Reading a minibinder's interface with a bacterial GTPase

Target, an EF-Tu/IF-2/RF-3 family GTPase from Bacillales (possibly one domain): IGLDQDDVVLASAKSNIGIEEILEKIVEVVPAPDGDPEAPLKALIFDSEYDTYRGVISSLRIVDGVVKAGDNIRMMATGKEFEVTEVGINTPTQLPVDELTVGDVGYIIASIKNVDDSRVGDTITLASRPAAEPLQ

Starting binder, 84 residues in four helices: DPPTRAELRAARRLRAILNGDPSVTDDEFRRFREALDVIPGGDADYIRRVLAARTIADLAGFPSSNPRRAALRLLAAVREVDAQ

Predicted complex (target, then binder):
Amino acid sequence: IGLDQDDVVLASAKSNIGIEEILEKIVEVVPAPDGDPEAPLKALIFDSEYDTYRGVISSLRIVDGVVKAGDNIRMMATGKEFEVTEVGINTPTQLPVDELTVGDVGYIIASIKNVDDSRVGDTITLASRPAAEPLQ
Amino acid sequence: DPPTRAELRAARRLRAILNGDPSVTDDEFRRFREALDVIPGGDADYIRRVLAARTIADLAGFPSSNPRRAALRLLAAVREVDAQ
């Protein structure tokens, strides 16, 4: 398992096989998103952390829909609602973007003051157009 | 829709990293190698694969919220660079 991965990297460097194969592998193993960008927002919180200046930073996987700064989101486990002030990706530094949509992995910063309100495993949706069911 | 200048530059950077160009720092190559270890993993979760793929795009100077789409664009760019 690990030996096979190391052998592929070494063979790629030595044989100059590599770049197309690496990019093709990314396309293969990061599947096309099968969610619906026009559906109500469903996003999984997979990490949360507190930042002294920015407050709670929630890491999301977007399954359906779109989230942007200015949206009001609802935490489906509690019903609490918050305004999103920034969406972005880590690159490894935080890079704000215009939106996160289906298949994206990124972060949001919202008006969340308590990290307990951003729970790993919870589903985020839009307050104005909520998803019917949380992610399983 | 032909590759952009930025995409062509990114394709050349990826080739430089893979070929061990002297301009590539030890940290850049370590990050590249670590990402490659994750990408083909059998049961590696979706989030880890997306983040690894994003690292590849970032090291190329082509950061993207959608690394699958970035990989498709970069693949077209690599093919064009190789044809030249």

The site spans a target helix around I19 to V29, the loop V30 to A32, and strand residues including F46, R61, I89, D104 and V105. All structures and outcomes here are computed, with nothing measured at the bench. Each round mutates the best design so far and is compared with it. Mutated residues are the binder's, and the residues they touch are the target's.

Q: N19 in helix 1 grazes target N16, while R68 in helix 4 lies against V27 and V30 to A32, hydrogen-bonding to the V27 and V30 backbone. Is complex formation favoured or disfavoured by N19->L + R68->V?

A: Strongly disfavoured, the model predicts, and no reliable pose emerges. Valine lacks arginine's reach and side-chain hydrogen bonds, a plausible cause.

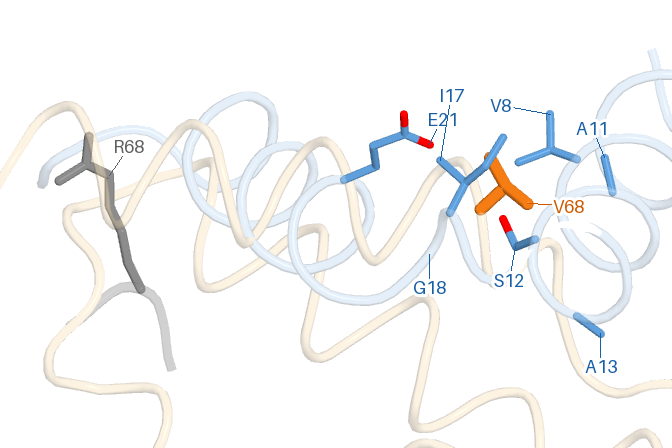
R68->V overlaid on the earlier pose near target I17, G18 and E21, with the old side chain gray, the new orange and target residues blue. The close-ups each come from a single predicted structure, whose polar contacts are dashed; a bond that most other predictions lack is treated as absent in the text.

Q: Loop residue S65 touches target D104, and P67 in helix 4 brushes I26. Would S65->E + P67->L help or hurt the interaction?

A: Hurt badly, by prediction, leaving the placement uncertain. Glutamate may repel D104, and losing proline may loosen the helix's start.

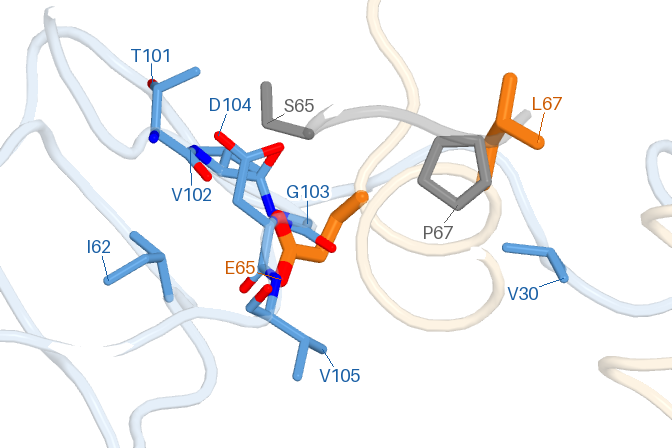
S65->E + P67->L overlaid on the earlier pose near target V30 and D104.

Q: I39 in helix 2 meets target K25 and I26, and V50 in helix 3 meets V105. Is I39->V + V50->A deleterious to binding?

A: Yes, severely so in the model, which finds no convincing complex. Both side chains shrink, probably leaving hydrophobic surface uncovered.

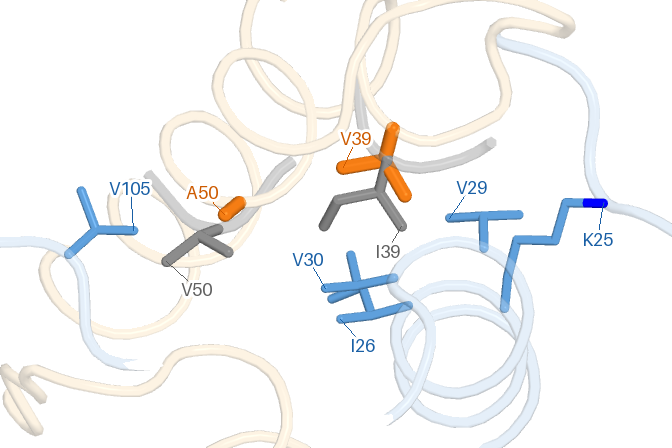
I39->V + V50->A with target K25, I26 and V105.

Q: R15 in helix 1 skims target N16 and I19, and R49 in helix 3 rests on V29. Does R15->L + R49->H favour complex formation?

A: No, it is predicted to disfavour it. L15 sits closer to N16 and I19, and H49 hydrogen-bonds to the V29 backbone, so the contacts do not explain the decline.

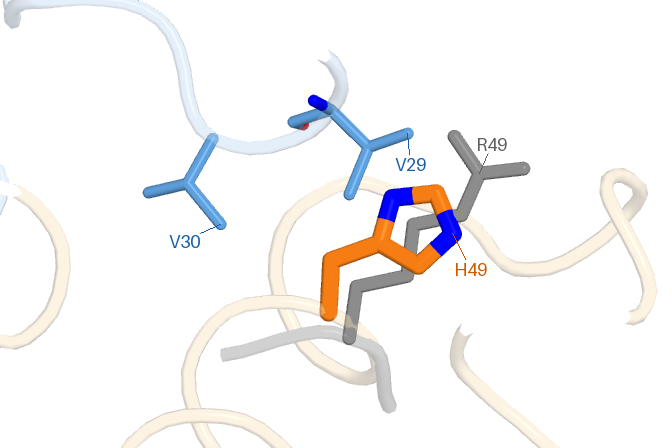
R49->H with target V29 and V30.

Q: Y46 in helix 3 touches target P31 and R61 and hydrogen-bonds to the G103 backbone, while R68 holds the V30 loop. Would Y46->W + R68->I help or hurt?

A: Hurt greatly, with no dependable pose predicted. Losing both the hydroxyl and the guanidinium probably removes backbone anchors.

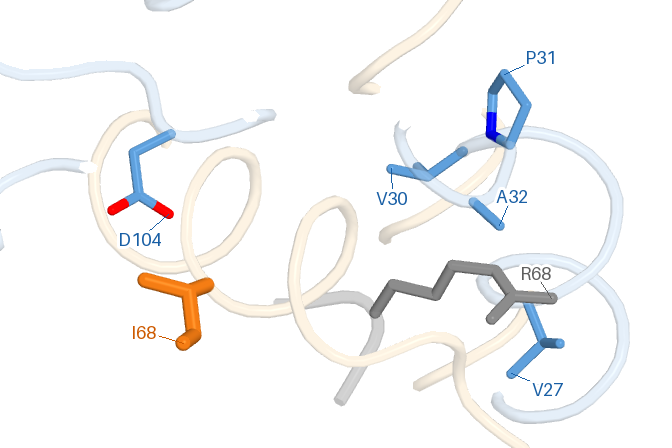
R68->I overlaid on the earlier pose near target V27 and V30 to A32.

Q: In helix 3, R54 touches target I89 and hydrogen-bonds to the V105 backbone, while A57 has no lasting contact. Is R54->N + A57->L deleterious?

A: No; it is predicted to be advantageous, and both mutations carry forward. N54 hydrogen-bonds to the N90 backbone, and binder Y46 and I47 gain contact with V105. L57 stays off the target, so any contribution is presumably indirect.

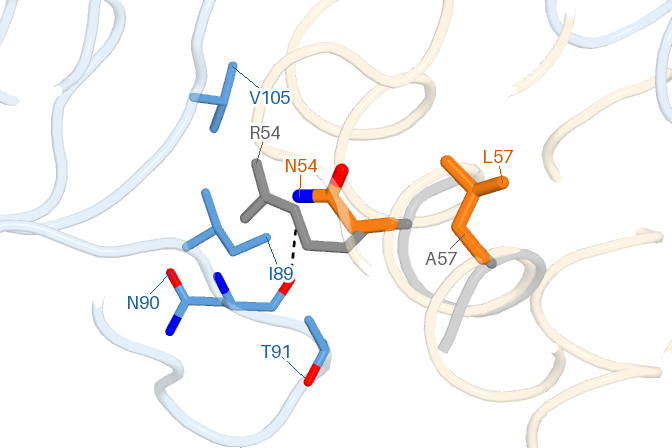
R54->N + A57->L with target I89, N90 and V105.

Q: I47 in helix 3 lies against target F46 and V105, and loop residue S64 grazes I89. Is complex formation favoured by I47->V + S64->F?

A: It is heavily disfavoured in the model, and the binder shifts. V47 loses steady contact and F64 still only grazes I89. Isoleucine's extra carbon may help seat the helix.

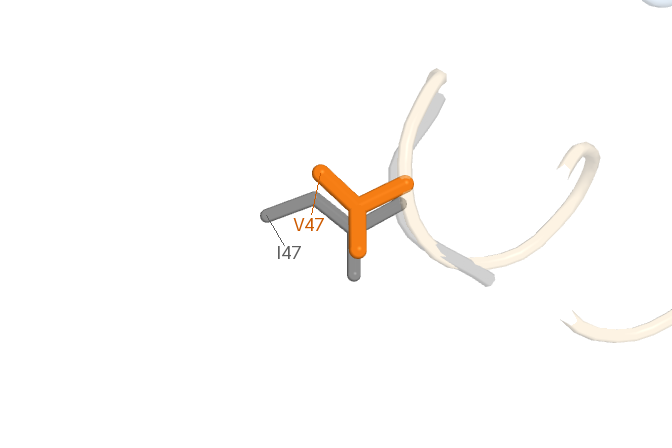
I47->V, with the old binder overlaid on the new pose and no target residue close enough to draw.

Q: R31 in helix 2 now hydrogen-bonds to the target T91 backbone, and L51 in helix 3 touches V105. Would R31->K + L51->Y help or hurt?

A: Neither, really, by prediction. K31 lets go, while Y51 reaches both N90 and V105. The changes may cancel, or both may matter little.

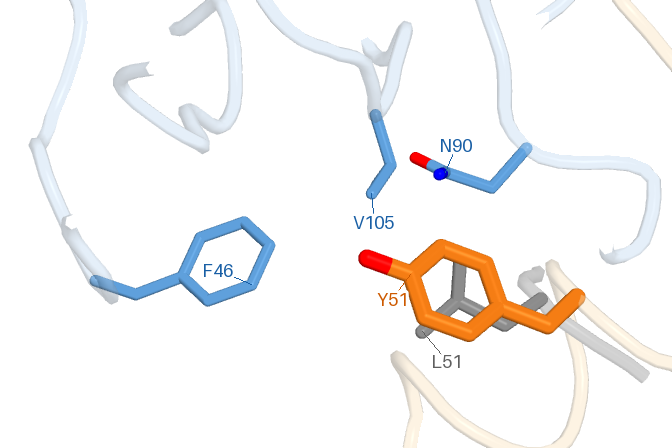
L51->Y with target F46, N90 and V105.

Q: P40 in helix 2 brushes target K25, and N54 bonds to the N90 backbone. Is P40->Y + N54->R deleterious?

A: No; the model finds it advantageous, and both are kept. Y40 settles against K25, and R54 regains I89 and the V105 backbone. Since position 54 has now changed both ways in improving designs, the ring lying along lysine's chain is the likelier, though unproven, benefit.

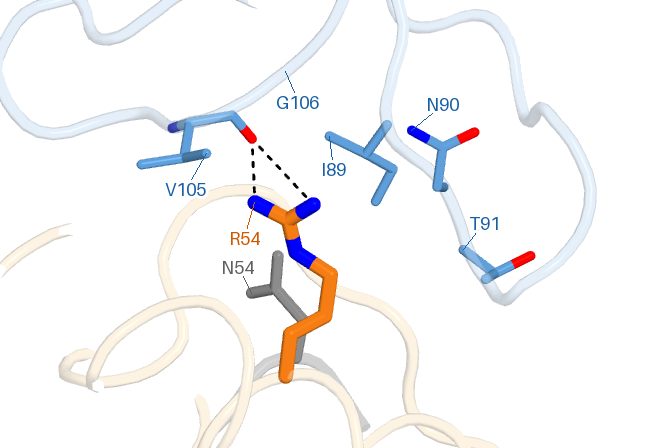
N54->R with target I89, N90 and V105.

Q: F29 in helix 2 has no regular target contact, while Y46 touches R61 and bonds to the G103 backbone. Is complex formation favoured or disfavoured by F29->L + Y46->F?

A: Disfavoured, as modelled. L29 stays clear of the target. The new phenylalanine touches P31 and R61 but cannot bond to G103, suggesting the hydroxyl matters.

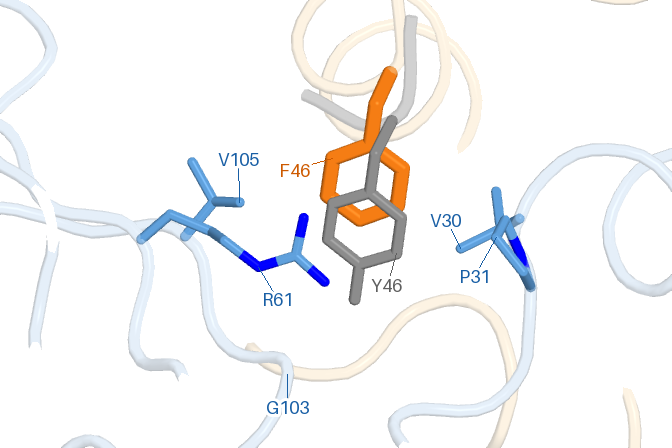
Y46->F with target P31, R61 and G103.

Q: Y40 lies along target K25, and L51 against V105. Would Y40->D + L51->F help or hurt?

A: Hurt considerably, the model says. D40 hardly reaches K25 despite its opposite charge, while F51 meets target F46 and V105. A ring at 51 was tolerated earlier, which casts suspicion on losing Y40.

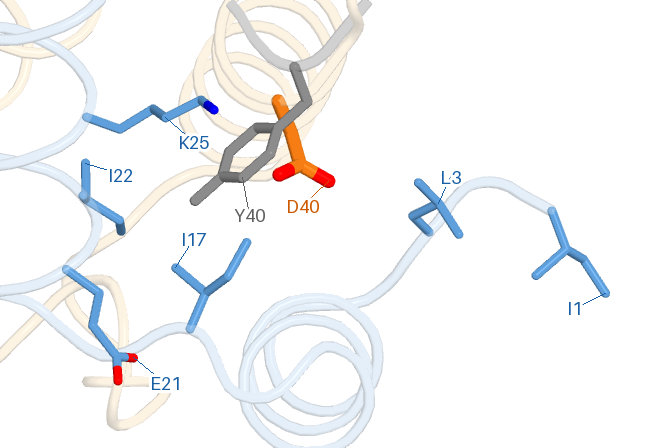
Y40->D with target E21, I22 and K25.

Q: In helix 4, L75 touches target E20, L23 and E24, and R79 forms salt bridges with both glutamates. Is L75->Y + R79->H deleterious?

A: No, it is predicted to be neutral. Y75 hydrogen-bonds to both glutamates and H79 to E20, perhaps compensating for the salt bridges.

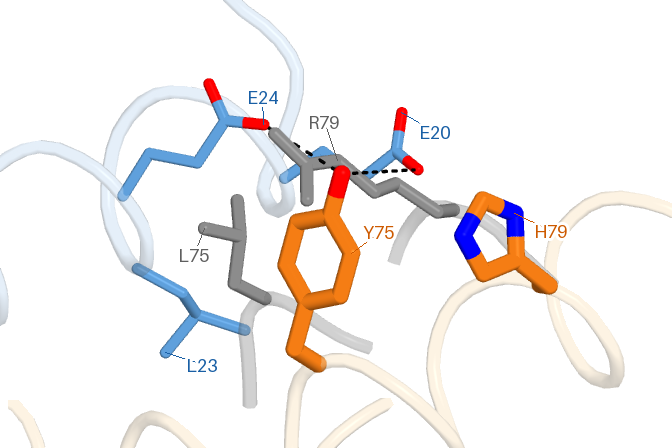
L75->Y + R79->H with target E20, L23 and E24.

Q: L36 in helix 2 meets target I22, and L51 meets V105. Does L36->V + L51->I favour complex formation?

A: No, it is computed to disfavour it. V36 keeps I22, but binder L18 loses it, and I51 scarcely reaches V105. These beta-branched replacements may fit less snugly.

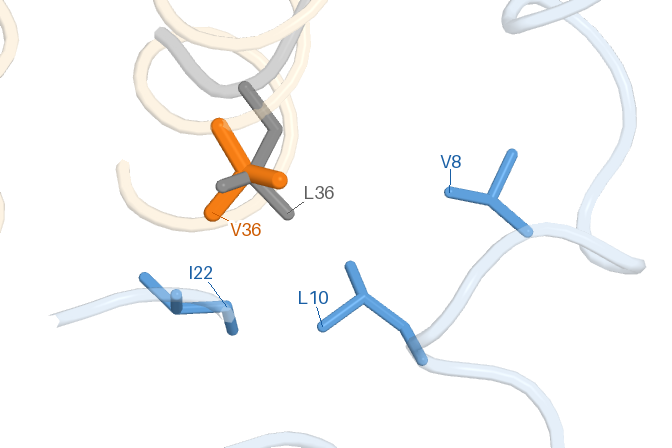
L36->V with target V8, L10 and I22.

Q: Loop residue P63 touches target T91, while R68 covers V30 to A32 and bonds to the V27 and V30 backbone. Would P63->S + R68->L help or hurt?

A: Hurt, by prediction. S63 keeps T91, and L68 touches V27, P31 and A32 without hydrogen bonds. As with valine and isoleucine, hydrophobic contact seems a poor substitute.

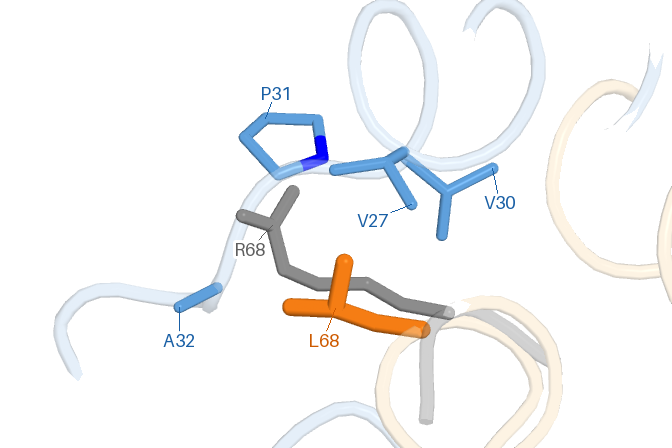
R68->L with target V27 and V30 to A32.

Q: In helix 3, V50 touches target V105, and I56 touches I22 and I26. Is V50->S + I56->M deleterious?

A: Yes, markedly, in the model. M56 keeps both partners, but S50 only skims V30 and V105, and binder Y46 and R49 lose backbone hydrogen bonds. Like alanine, serine is probably too small here.

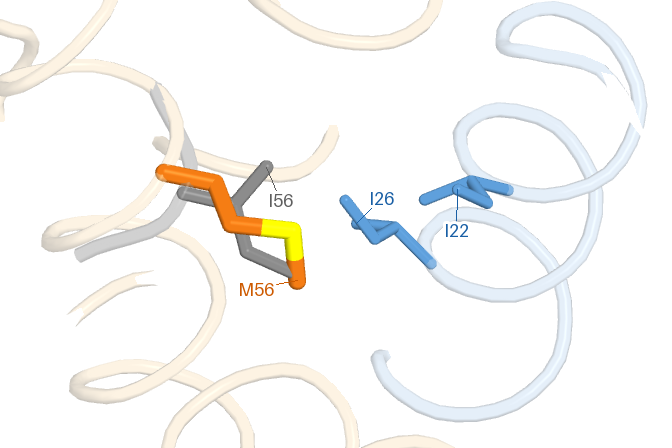
I56->M with target I22 and I26.

Q: R33 in helix 2 makes no steady contact, and S65 now just brushes target I89 and D104. Is complex formation favoured or disfavoured by R33->L + S65->K?

A: Strongly favoured, the model predicts, and both carry forward. K65 lies against I89 and forms a salt bridge with D104, while L33 merely grazes D6. The charge pair is the likelier cause.

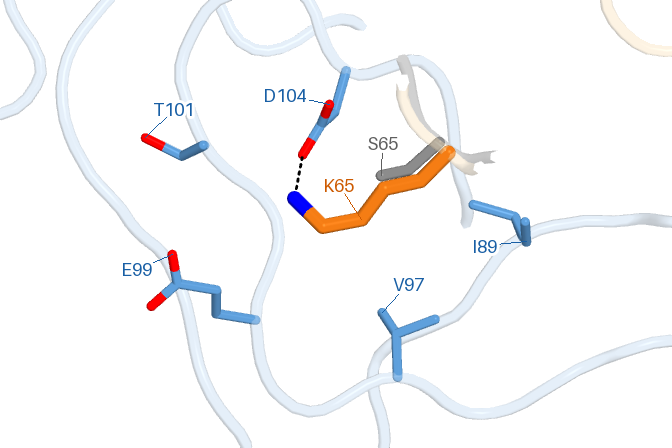
S65->K with target I89, E99 and D104.

Q: A53 in helix 3 touches target I26, and K65 pairs with D104. Would A53->W + K65->L help or hurt?

A: Hurt sharply, as computed. L65 still touches I89 and D104 but loses the salt bridge. W53 reaches L23 and I26 and may crowd its neighbours, since binder L14 and I39 lose contacts.

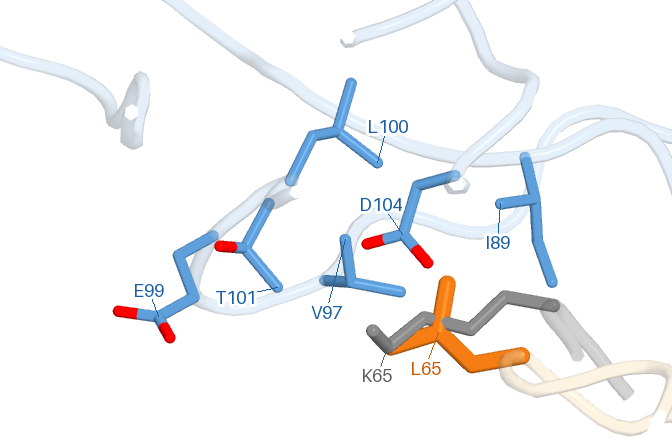
K65->L with target I89, E99 and D104.

Q: A11 in helix 1 skims target I19, and R79 pairs with E20 and E24. Is A11->N + R79->Y deleterious?

A: Yes, severely, with no trustworthy pose predicted. Histidine was tolerated at 79 alongside Y75, so the salt bridges may need a replacement, or N11 may be responsible.

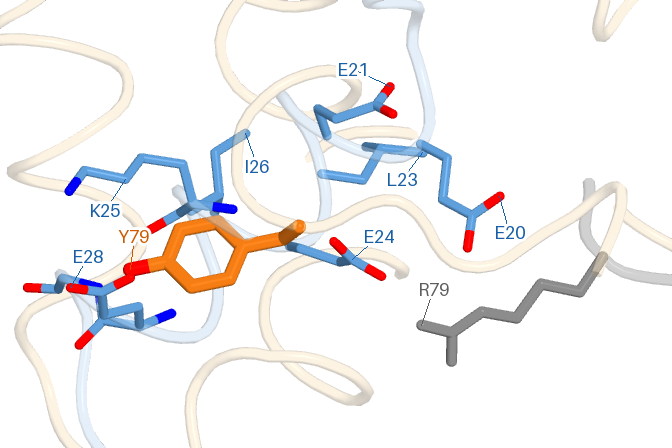
R79->Y overlaid on the earlier pose near target E20 and E24.

Q: R15 now rests on target I19, and L75 on E20, L23 and E24. Is complex formation favoured or disfavoured by R15->K + L75->T?

A: Neither; predicted formation is essentially unaffected. K15 keeps I19, while T75 makes only glancing contact with E20 and L23. Position 75 appears forgiving.

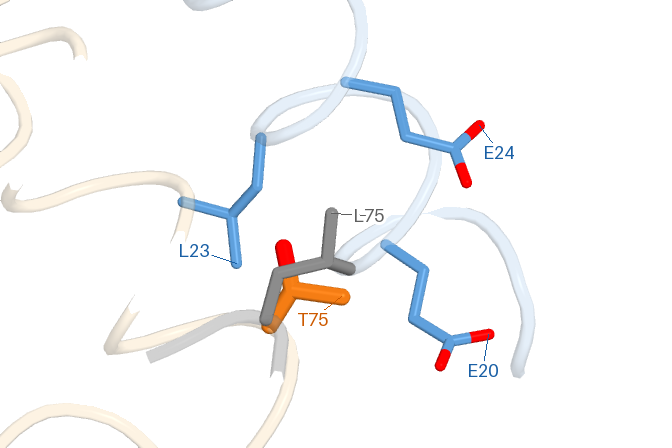
L75->T with target E20, L23 and E24.

The best design overall carries R33->L + P40->Y + A57->L + S65->K and is predicted to bind far better than the start: DPPTRAELRAARRLRAILNGDPSVTDDEFRRFLEALDVIYGGDADYIRRVLAARTILDLAGFPSKNPRRAALRLLAAVREVDAQ

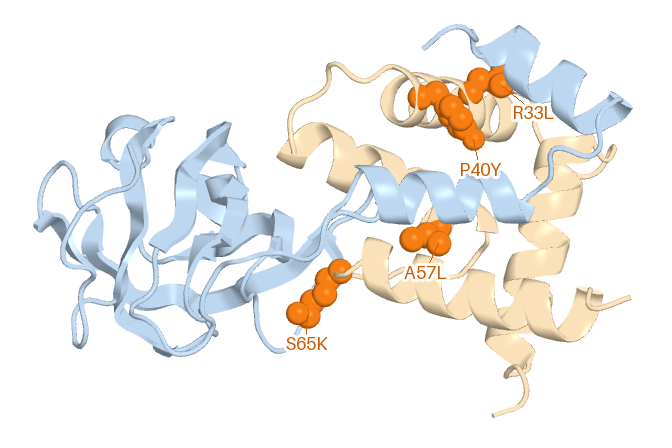
The final complex, with the target pale blue, the binder pale orange and side chains differing from the start as orange spheres.

Mutations came in pairs, so individual preferences remain inferences. The predictions favour hydrophobic cover for the target helix, including binder L36 at I22 and I39 beside K25, and for target F46 and V105, through I47 and V50. Around this core they favour lysine at 65 facing D104, tyrosine at 40 along K25, and backbone hydrogen bonds from Y46 to G103 and R68 to V30. Target E20 and E24 appear to suit salt bridges or hydrogen bonds from binder positions 79 and 75.

Position 54 accepts arginine or asparagine, and 75 tolerates varied sizes. The predictions argue against shrinking 36, 39, 47 or 50, crowding 53, removing the hydroxyl at 46, making 68 hydrophobic, or placing an acidic or hydrophobic side chain at 65.